The target is a tol-pal system-associated acyl-CoA thioesterase from an unclassified Castellaniella.

Target sequence: MTTDSSNTSGDLTIRVYYEDTDTGGVVYYANYLKFFERGRTEWLRALGVDQHTLAVQEQMMFVVRHAEIAYRQAAHLDDQIRIHTDVTDIRASTLVFSQQAWRGTELLSTATVQVCVVHAVSFKPIRLSTSLRDLLNKALH

Starting nanobody, numbered sequentially along the chain: EVQLVESGGGLVQAGGSLRLSCVASGITIRNHIMAWYRQPPGNERDWVATIYRKALSYADSVKGRFTVSRDNAKNTLYLQMNSLEPEDTATYYCWDYSYQIWGQGTLVTVSS

The predicted pose of the binder on its target:
């Protein structure tokens, strides 16, 4: 069944490369932030939302305002990590993502990431466009 | 074995319509991010449309003419293509985000 956590939509699979690890072959904890960011980026891209285009053409950027991350189990060189991403809350100028990193059925890490939508030059909070808000609301669980 | 199989392509005159199907086996596509891409001859694959839950999104070049939909009971993704133009000529591919898998493609040729 594709309804279990190992096969839910929103997942990106990443292989751990040597550059992701310390000398002991274990993923350095800060690199989970990068894995989760890639998860959000590819989740948005799959929905037709290109962050580069938003920044260049609409002067709209997403910046992380707050992230809570729990580290449960180590990941090692050559592991395949599945990054699950979903949006859980949408406000006028903020989004909240719920993310997990899995190795098979083992939960490696979880994150709650609050993202603010800002103007690319001033960094002031700005509102999500109507079209983007409508899209994201229809993607809510 | 996880597999996506597209069908419904063919030769059609400009202004015509086609409906493409993508049947999934080995997975259940309910609540998956699923998309259509197309590869014009000699070019790279271009995104066409995505469906995820109630969210539908389309490339600007196909908005208003193409509709993506899904039948969960048949485990099938559809692309309804109306008002076809010669520039729509391409091999059309079904894609599942979660598994990062592609179908084999179905050729659509639009003649003027």
């Amino acid at each position: 069944m594709t309804t279990d956590s190992s096969n839910t939509s929103g997942d990106l699979t990443i292989r751990v490369y040597y550059e992701d690890t310390d000398t002991g072959g274990v993923v350095y904890y800060a690199n989970y932030l990068k894995f989760f960011e890639r998860g959000r980026t590819e989740w948005l891209r799959a929905l037709g939302v290109d962050q580069h285009t938003l920044a260049v053409q609409e002067q709209m950027m997403f910046v992380v305002r707050h992230a809570e991350i729990a580290y449960r189990q180590a990941a090692h060189l050559d592991d395949q990590i599945r990054i699950h991403t979903d949006v859980t809350d949408i406000r006028a100028s903020t989004l909240v993502f719920s993310q997990q990193a899995w190795r098979g059925t083992e939960l490696l890490s979880t994150a709650t990431v609050q993202v603010c939508v800002v103007h690319a030059v001033s960094f002031k909070p700005i509102r999500l466009s109507t079209s983007l808000r409508d899209l994201l609301n229809k993607a809510l669980h | 074995e996880v597999q996506l199989v597209e069908s419904g392509g063919g030769l059609v005159q400009a202004g015509g319509s086609l409906r493409l199907s993508c049947v999934a086996s080995g997975i259940t596509i309910r609540n998956h991010i699923m998309a259509w891409y197309r590869q014009p001859p000699g070019n790279e694959r271009d995104w066409v449309a995505t469906i995820y839950r109630k969210a539908l999104s389309y490339a600007d070049s196909v908005k208003g003419r193409f509709t993506v939909s899904r039948d969960n009971a048949k485990n099938t993704l559809y692309l309804q293509m109306n008002s076809l133009e010669p520039e729509d000529t391409a091999t059309y591919y079904c894609w599942d985000y979660s598994y990062q898998i592609w179908g084999q493609g179905t050729l659509v040729t639009v003649s003027s």

All structures and effects on binding are computed rather than measured, with designs compared by a predicted score for the interface.

The first mutant has methionine in place of Tyr97, in the nanobody's CDR3, and computed binding goes down sharply. In the parent, the tyrosine lies against target Gly10, Asp11, Glu42 and Ala46 and hydrogen-bonds to the backbone of Trp43. The mutant cannot be placed reliably on the target. A slender, flexible chain may be a poor substitute for a flat ring at this site.

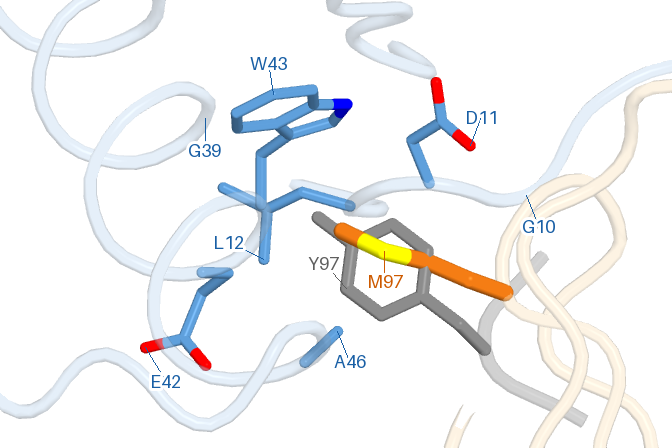
Methionine in place of Tyr97 near target Asp11, Glu42, Trp43 and Ala46, with the old side chain gray, the new one orange and target residues blue. The close-ups each come from a single predicted structure, whose polar contacts are dashed; some don't hold up in repeat predictions, and the text doesn't count them.

Arginine in place of His32 in CDR1, together with leucine in place of Tyr99 in CDR3, is superior by the score. The histidine only grazes target Ser9, whereas the longer arginine hydrogen-bonds to the backbone of Asn7. Leu99 brushes Asn7 too, where the tyrosine had no consistent contact. A better hold on the target's N-terminal stretch is a plausible reason, though the two contributions cannot be separated. Both changes are carried forward in the new parent.

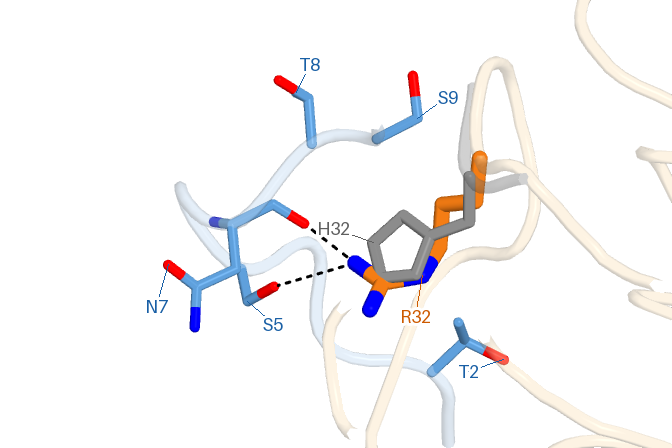
Arginine in place of His32, with target Asn7, Thr8 and Ser9.

With tryptophan in place of Arg53 and glutamine in place of Ala55, both in CDR2, computed binding falls steeply. The parent's arginine forms a salt bridge with target Asp86, hydrogen-bonds to the backbone of Ala139 and rests against His141. Ala55 sits against target Lys138 and Ala139, with a main-chain hydrogen bond to Lys138. No dependable complex is predicted for the mutant. Loss of the positive charge or crowding by either larger side chain could be responsible.

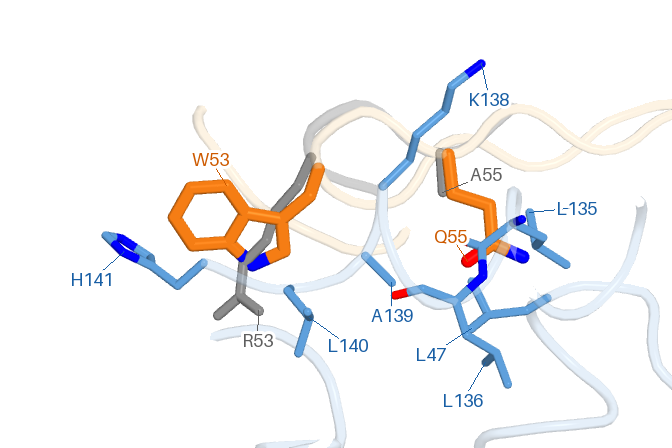
Tryptophan in place of Arg53 and glutamine in place of Ala55, laid onto the parent's pose near target Lys138, Ala139 and His141.

Leucine in place of Ser98 in CDR3 is inferior by the score. The serine hydrogen-bonds to the backbone of target Thr8. Leucine touches Asn7, Thr8 and Asp11 but loses that bond, and a nonpolar side chain probably gains little among such polar neighbors. The serine stays.

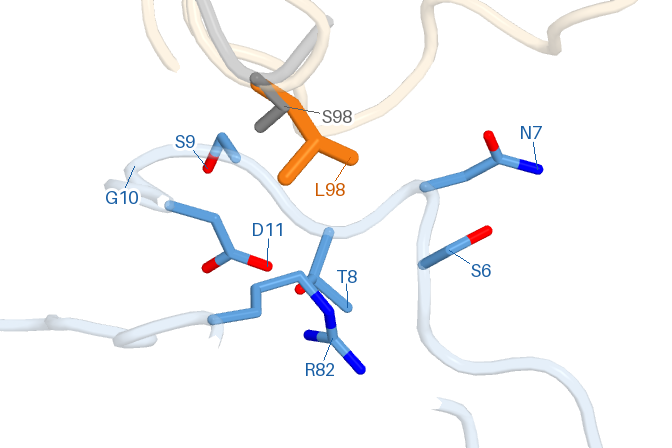
Leucine in place of Ser98, with target Asn7, Thr8 and Asp11.

A mutant with glutamate in place of Thr28 in CDR1 and phenylalanine in place of Arg53 is far inferior by the score. Its position on the target is uncertain, so new contacts cannot be read. In the parent, Thr28 lies against target Asp4, which a glutamate might repel, and Arg53 pairs with target Asp86, which phenylalanine cannot do. Either change could account for the drop.

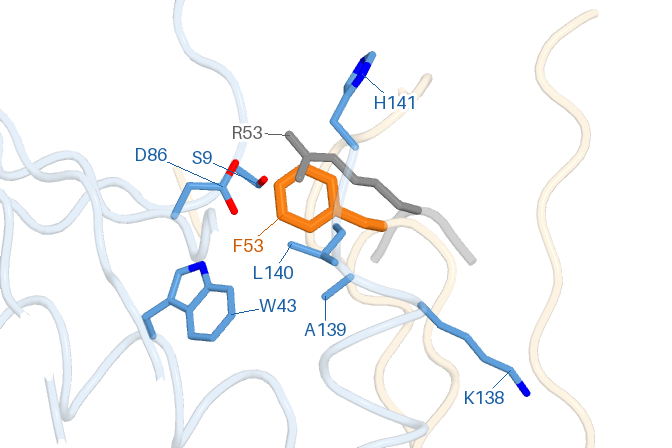
Phenylalanine in place of Arg53, laid onto the parent's pose near target Asp86, Ala139 and His141.

Tyrosine in place of Gly26 in CDR1 leaves computed binding essentially unchanged. The glycine makes only glancing contact with target Thr3, and the ring finds no lasting partner, although the nanobody's Ile33 now touches target Gly10. Position 26 appears to lie at the margin of the interface, and the parent is retained.

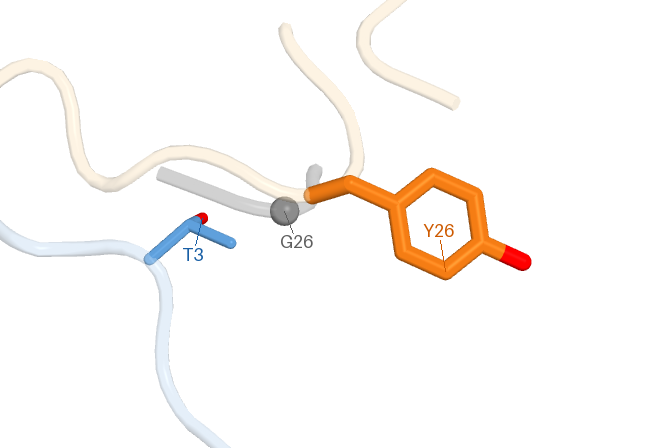
Tyrosine in place of Gly26, with target Thr3.

Valine in place of Asn31, also in CDR1, is level with the parent by the score. Both residues hydrogen-bond to target Ser9 through their own backbone, which likely explains why a polar side chain can be exchanged for a nonpolar one with so little effect. The change is not kept.

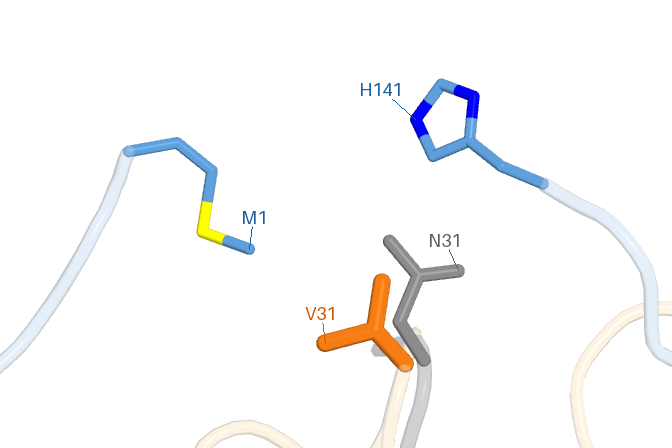
Valine in place of Asn31, with target Met1 and His141.

When CDR2 carries phenylalanine in place of Tyr52 and asparagine in place of Arg53, computed binding goes down by a large margin. Phenylalanine preserves the ring's contacts with target Trp43, Leu47 and Ala139, but gives up the tyrosine's hydrogen bonds to Ser9 and Asp86 and its packing with Ser9. Asparagine still bonds to the backbone of target Ala139 and touches His141, but cannot form the salt bridge with Asp86. A new contact between the nanobody's Arg32 and target Ser9 does not compensate. Since both changes remove a bond to Asp86, the result suggests that this carboxylate is an important anchor, without showing which bond matters more.

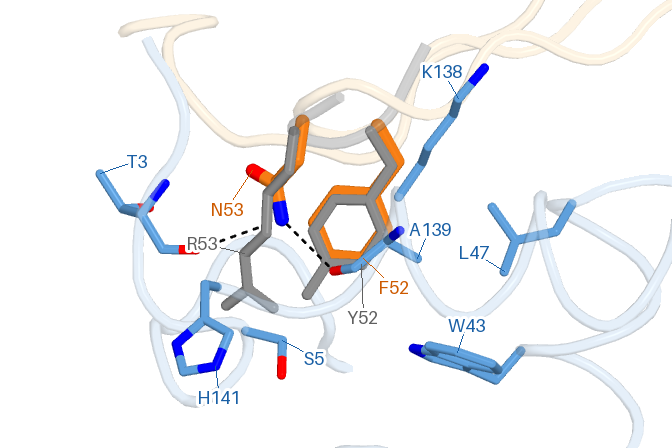
Phenylalanine in place of Tyr52 and asparagine in place of Arg53, with target Trp43, Leu47, Ala139 and His141.

Arginine in place of Thr50 and aspartate in place of Leu56, both in CDR2, give a mutant that is much inferior by the score. The parent's threonine fits against the helical target residues Ala46 and Leu47 and hydrogen-bonds to the backbone of Ala46, while Leu56 only skims target Leu135. The prediction yields no trustworthy arrangement for the mutant. Arginine may be too long for the threonine's space, though the added negative charge at position 56 could also contribute.

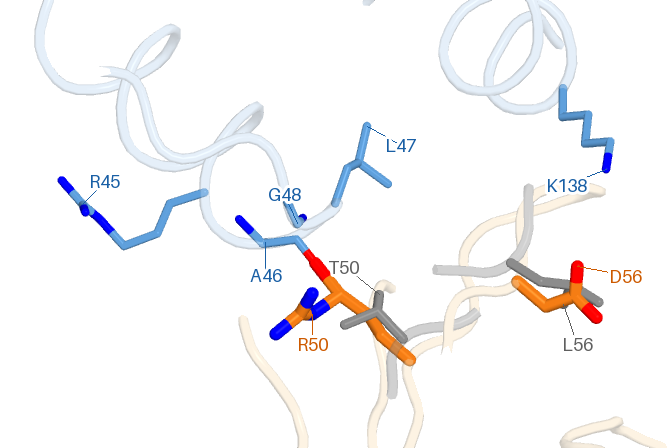
Arginine in place of Thr50 and aspartate in place of Leu56, with target Ala46, Leu47, Gly48 and Lys138.

Computed binding drops heavily with tyrosine in place of Arg32 and tyrosine in place of Thr50. These changes remove the side chains that hydrogen-bond to the backbone of target Asn7 and Ala46, respectively, and the mutant has no well-defined binding mode. Crowding at position 50 is again a possible cause, but it cannot be distinguished from the loss of the arginine.

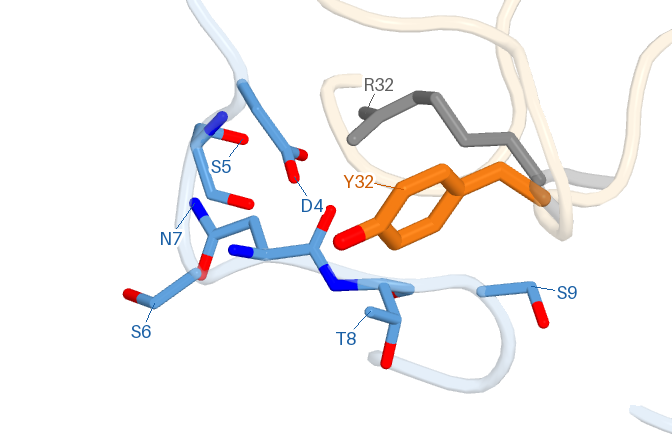
Tyrosine in place of Arg32, laid onto the parent's pose near target Asn7, Thr8 and Ser9.

Phenylalanine in place of Tyr97 makes no appreciable difference to the score. The ring still lies against target Gly10, Asp11, Glu42 and Ala46. The hydrogen bond to the backbone of Trp43 disappears, while the nanobody's Ser98 gains one to the backbone of target Asp11. Set beside the methionine result, this suggests that the aromatic ring matters more than its hydroxyl. The parent keeps its tyrosine.

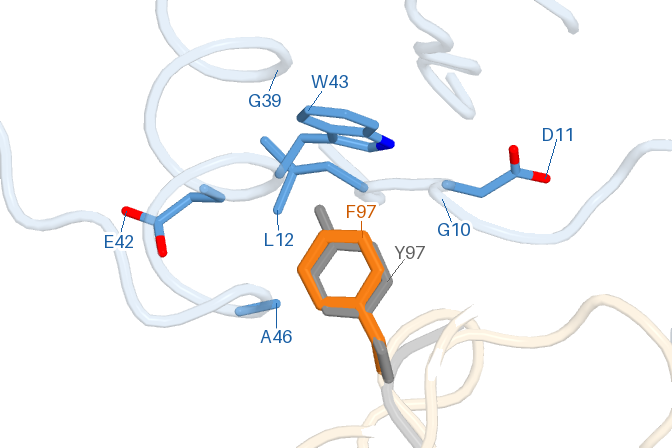
Phenylalanine in place of Tyr97, with target Gly10, Asp11, Glu42, Trp43 and Ala46.

With asparagine in place of Ser57 in CDR2, computed binding goes up. Like the serine, asparagine hydrogen-bonds to the backbone of target Leu47, and it also reaches Leu135 on another helical stretch. The slightly longer polar side chain seems to add packing while preserving the existing bond. This mutant becomes the parent.

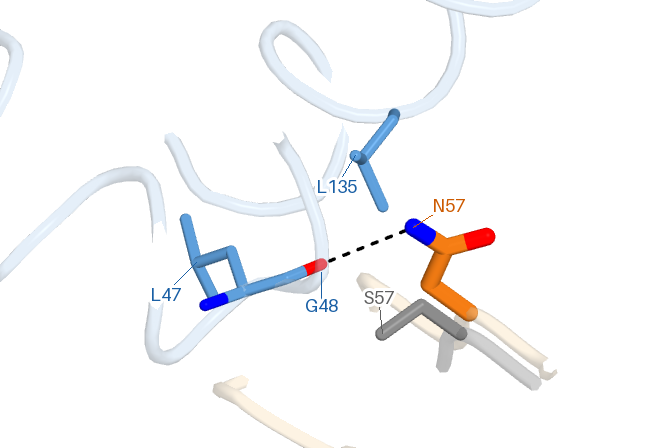
Asparagine in place of Ser57, with target Leu47, Gly48 and Leu135.

The score is about the same with serine in place of Leu56. Either residue makes only faint contact with target Leu135, so the large hydrophobic side chain appears to contribute little here. The change is not carried forward.

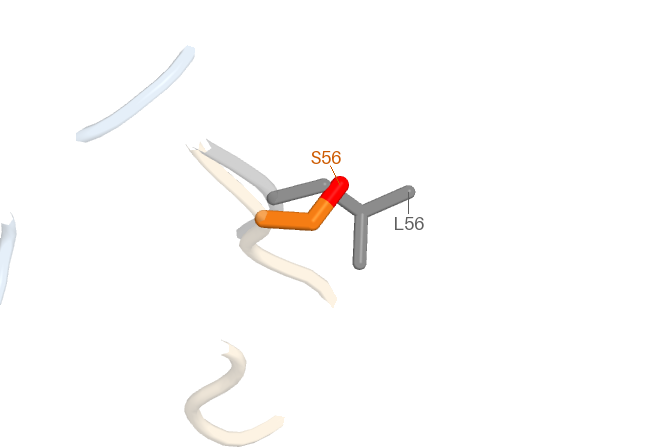
Serine in place of Leu56, with no target residue close enough to be drawn.

A mutant with leucine in place of Tyr52 is inferior by the score. Leucine maintains the nonpolar contacts with target Trp43, Leu47 and Ala139 but cannot hydrogen-bond to Asp86. Elsewhere, the nanobody's Arg53 gains contact with target Leu140, and its Ser98 loses the bond to the backbone of target Thr8. As with the mutant containing Phe52, the result fits a site that rewards both hydrophobic bulk and a hydroxyl able to reach Asp86.

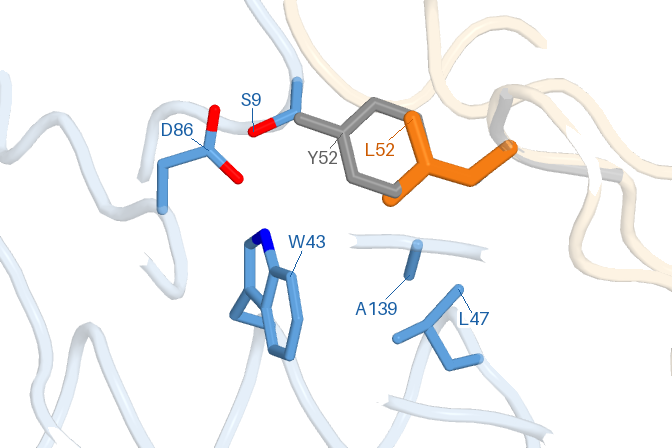
Leucine in place of Tyr52, with target Trp43, Leu47, Asp86 and Ala139.

Lysine in place of Tyr97 sends computed binding far down. The parent's ring lies against target Asp11, Glu42 and Ala46, and the two acidic residues might be expected to welcome a positive charge. Yet the mutant cannot be positioned with any certainty. Complementary charge apparently does not make up for the shape of the ring.

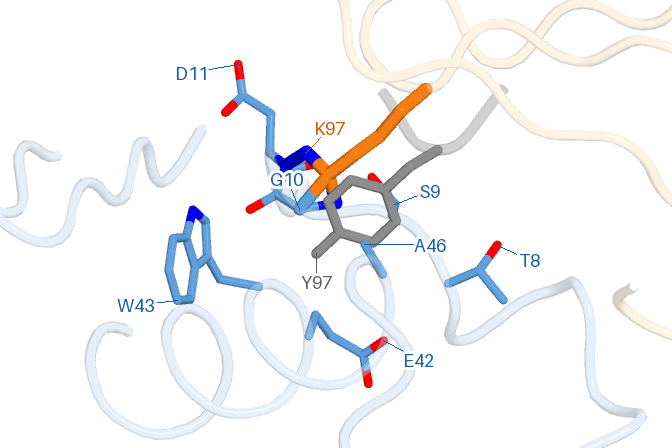
Lysine in place of Tyr97, with target Asp11, Glu42, Trp43 and Ala46.

Computed binding goes down with serine in place of Ile33 in CDR1. The isoleucine only lightly touches target Trp43, Ala46 and Leu47. Serine sits against Ala46, hydrogen-bonds to its backbone and uses its own main chain to bond to Ser9, but the nanobody shifts on the target. In the new position, its Tyr52 touches target Ser9, its Asn57 bonds to the backbone of Gly48 and its Tyr97 bonds to Glu42. However, Thr50 loses its bond to target Ala46, and Tyr52 loses both its bond to Asp86 and its contact with Ala139. The isoleucine may act as a spacer that keeps these CDR2 residues aligned, and it is retained.

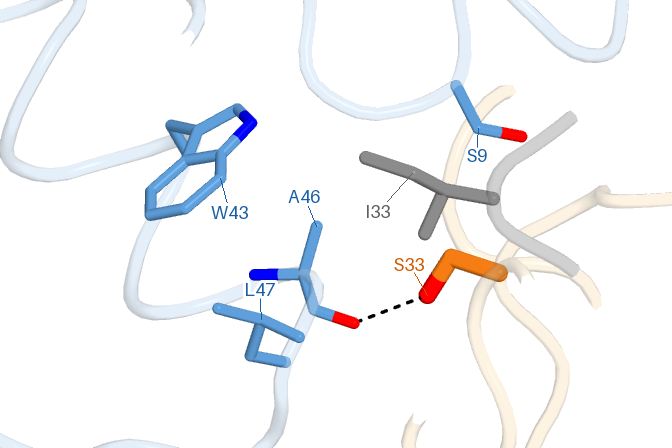
Serine in place of Ile33, with target Ser9, Trp43, Ala46 and Leu47.

Leucine in place of Ile33, combined with phenylalanine in place of Thr50, is markedly inferior by the score. Both original residues face target Ala46 and Leu47, and no reliable complex emerges once they are replaced. Phenylalanine adds bulk and cannot make the threonine's hydrogen bond to Ala46. Every mutant with a large residue at position 50 fares badly, which suggests limited room, although each also carries a second change.

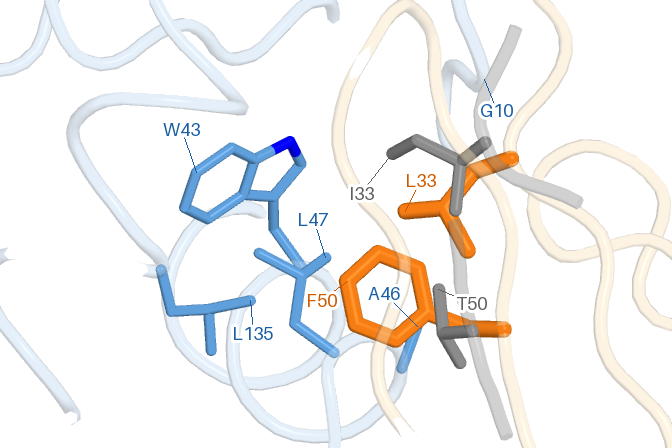
Leucine in place of Ile33 and phenylalanine in place of Thr50, with target Trp43, Ala46 and Leu47.

With glutamate in place of Tyr97, computed binding goes down greatly. The change removes the ring and its bond to the backbone of target Trp43, and the mutant's placement is unresolved. Repulsion from target Asp11 and Glu42 may contribute, but methionine and lysine also fare very poorly, so the missing ring is the simpler common explanation.

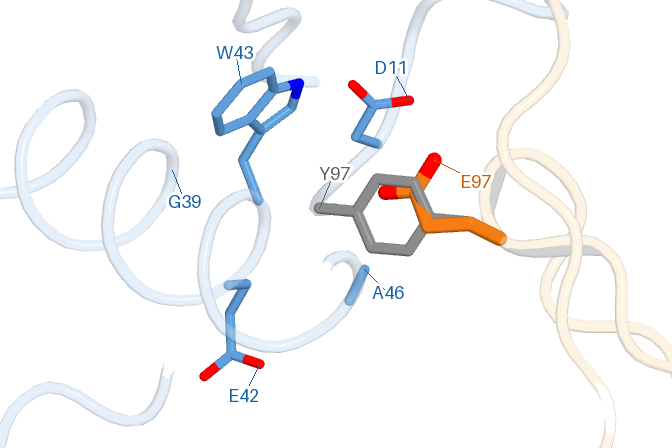
Glutamate in place of Tyr97, laid onto the parent's pose near target Asp11, Glu42, Trp43 and Ala46.

The best design overall has arginine in place of His32, asparagine in place of Ser57 and leucine in place of Tyr99. It is far superior to the starting nanobody by the score, and its interface is predicted with confidence. Contacts from Arg32 and Leu99 are not among those that persist in this complex, so the structure does not fully explain the gain from that pair.

Final sequence: EVQLVESGGGLVQAGGSLRLSCVASGITIRNRIMAWYRQPPGNERDWVATIYRKALNYADSVKGRFTVSRDNAKNTLYLQMNSLEPEDTATYYCWDYSLQIWGQGTLVTVSS

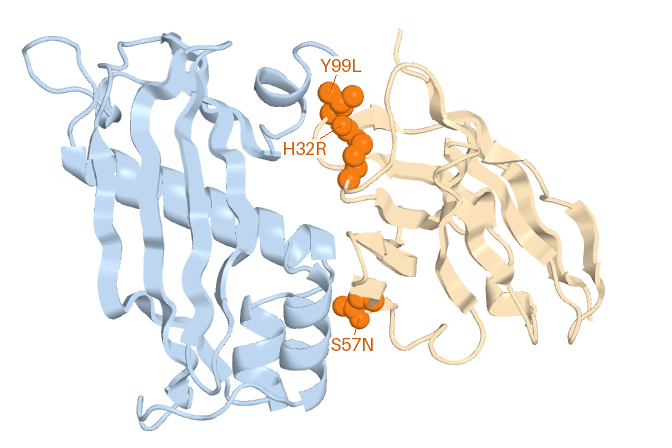
The whole final complex, with the target pale blue, the nanobody pale orange and the side chains that differ from the start as orange spheres.

The predictions favor a binder that covers the target's helical surface from Glu42 to Leu47 and anchors on Asp86. Binder position 97 needs an aromatic ring, either tyrosine or phenylalanine, against target Asp11, Glu42 and Ala46. Tyrosine is preferred at position 52, where it joins packing against target Trp43, Leu47 and Ala139 with a hydrogen bond to Asp86. Arginine at 53 supplies the salt bridge to the same aspartate, although it was only replaced alongside other changes. Compact polar side chains that bond to the target's backbone suit three further sites: Thr50 facing Ala46, Asn57 facing Leu47 and Ser98 facing Thr8. The binder's Lys54 and Ala55 add main-chain bonds to target Lys138, while its Trp47 and Trp95 rest against target Gly48 and Ala46.

The predictions argue against flexible or charged replacements at binder position 97, loss of the bonds to target Asp86, leucine at 98, serine at 33 and probably large side chains at 50. Single changes at binder positions 26, 31 and 56 have little computed effect, so these appear to be the more tolerant sites.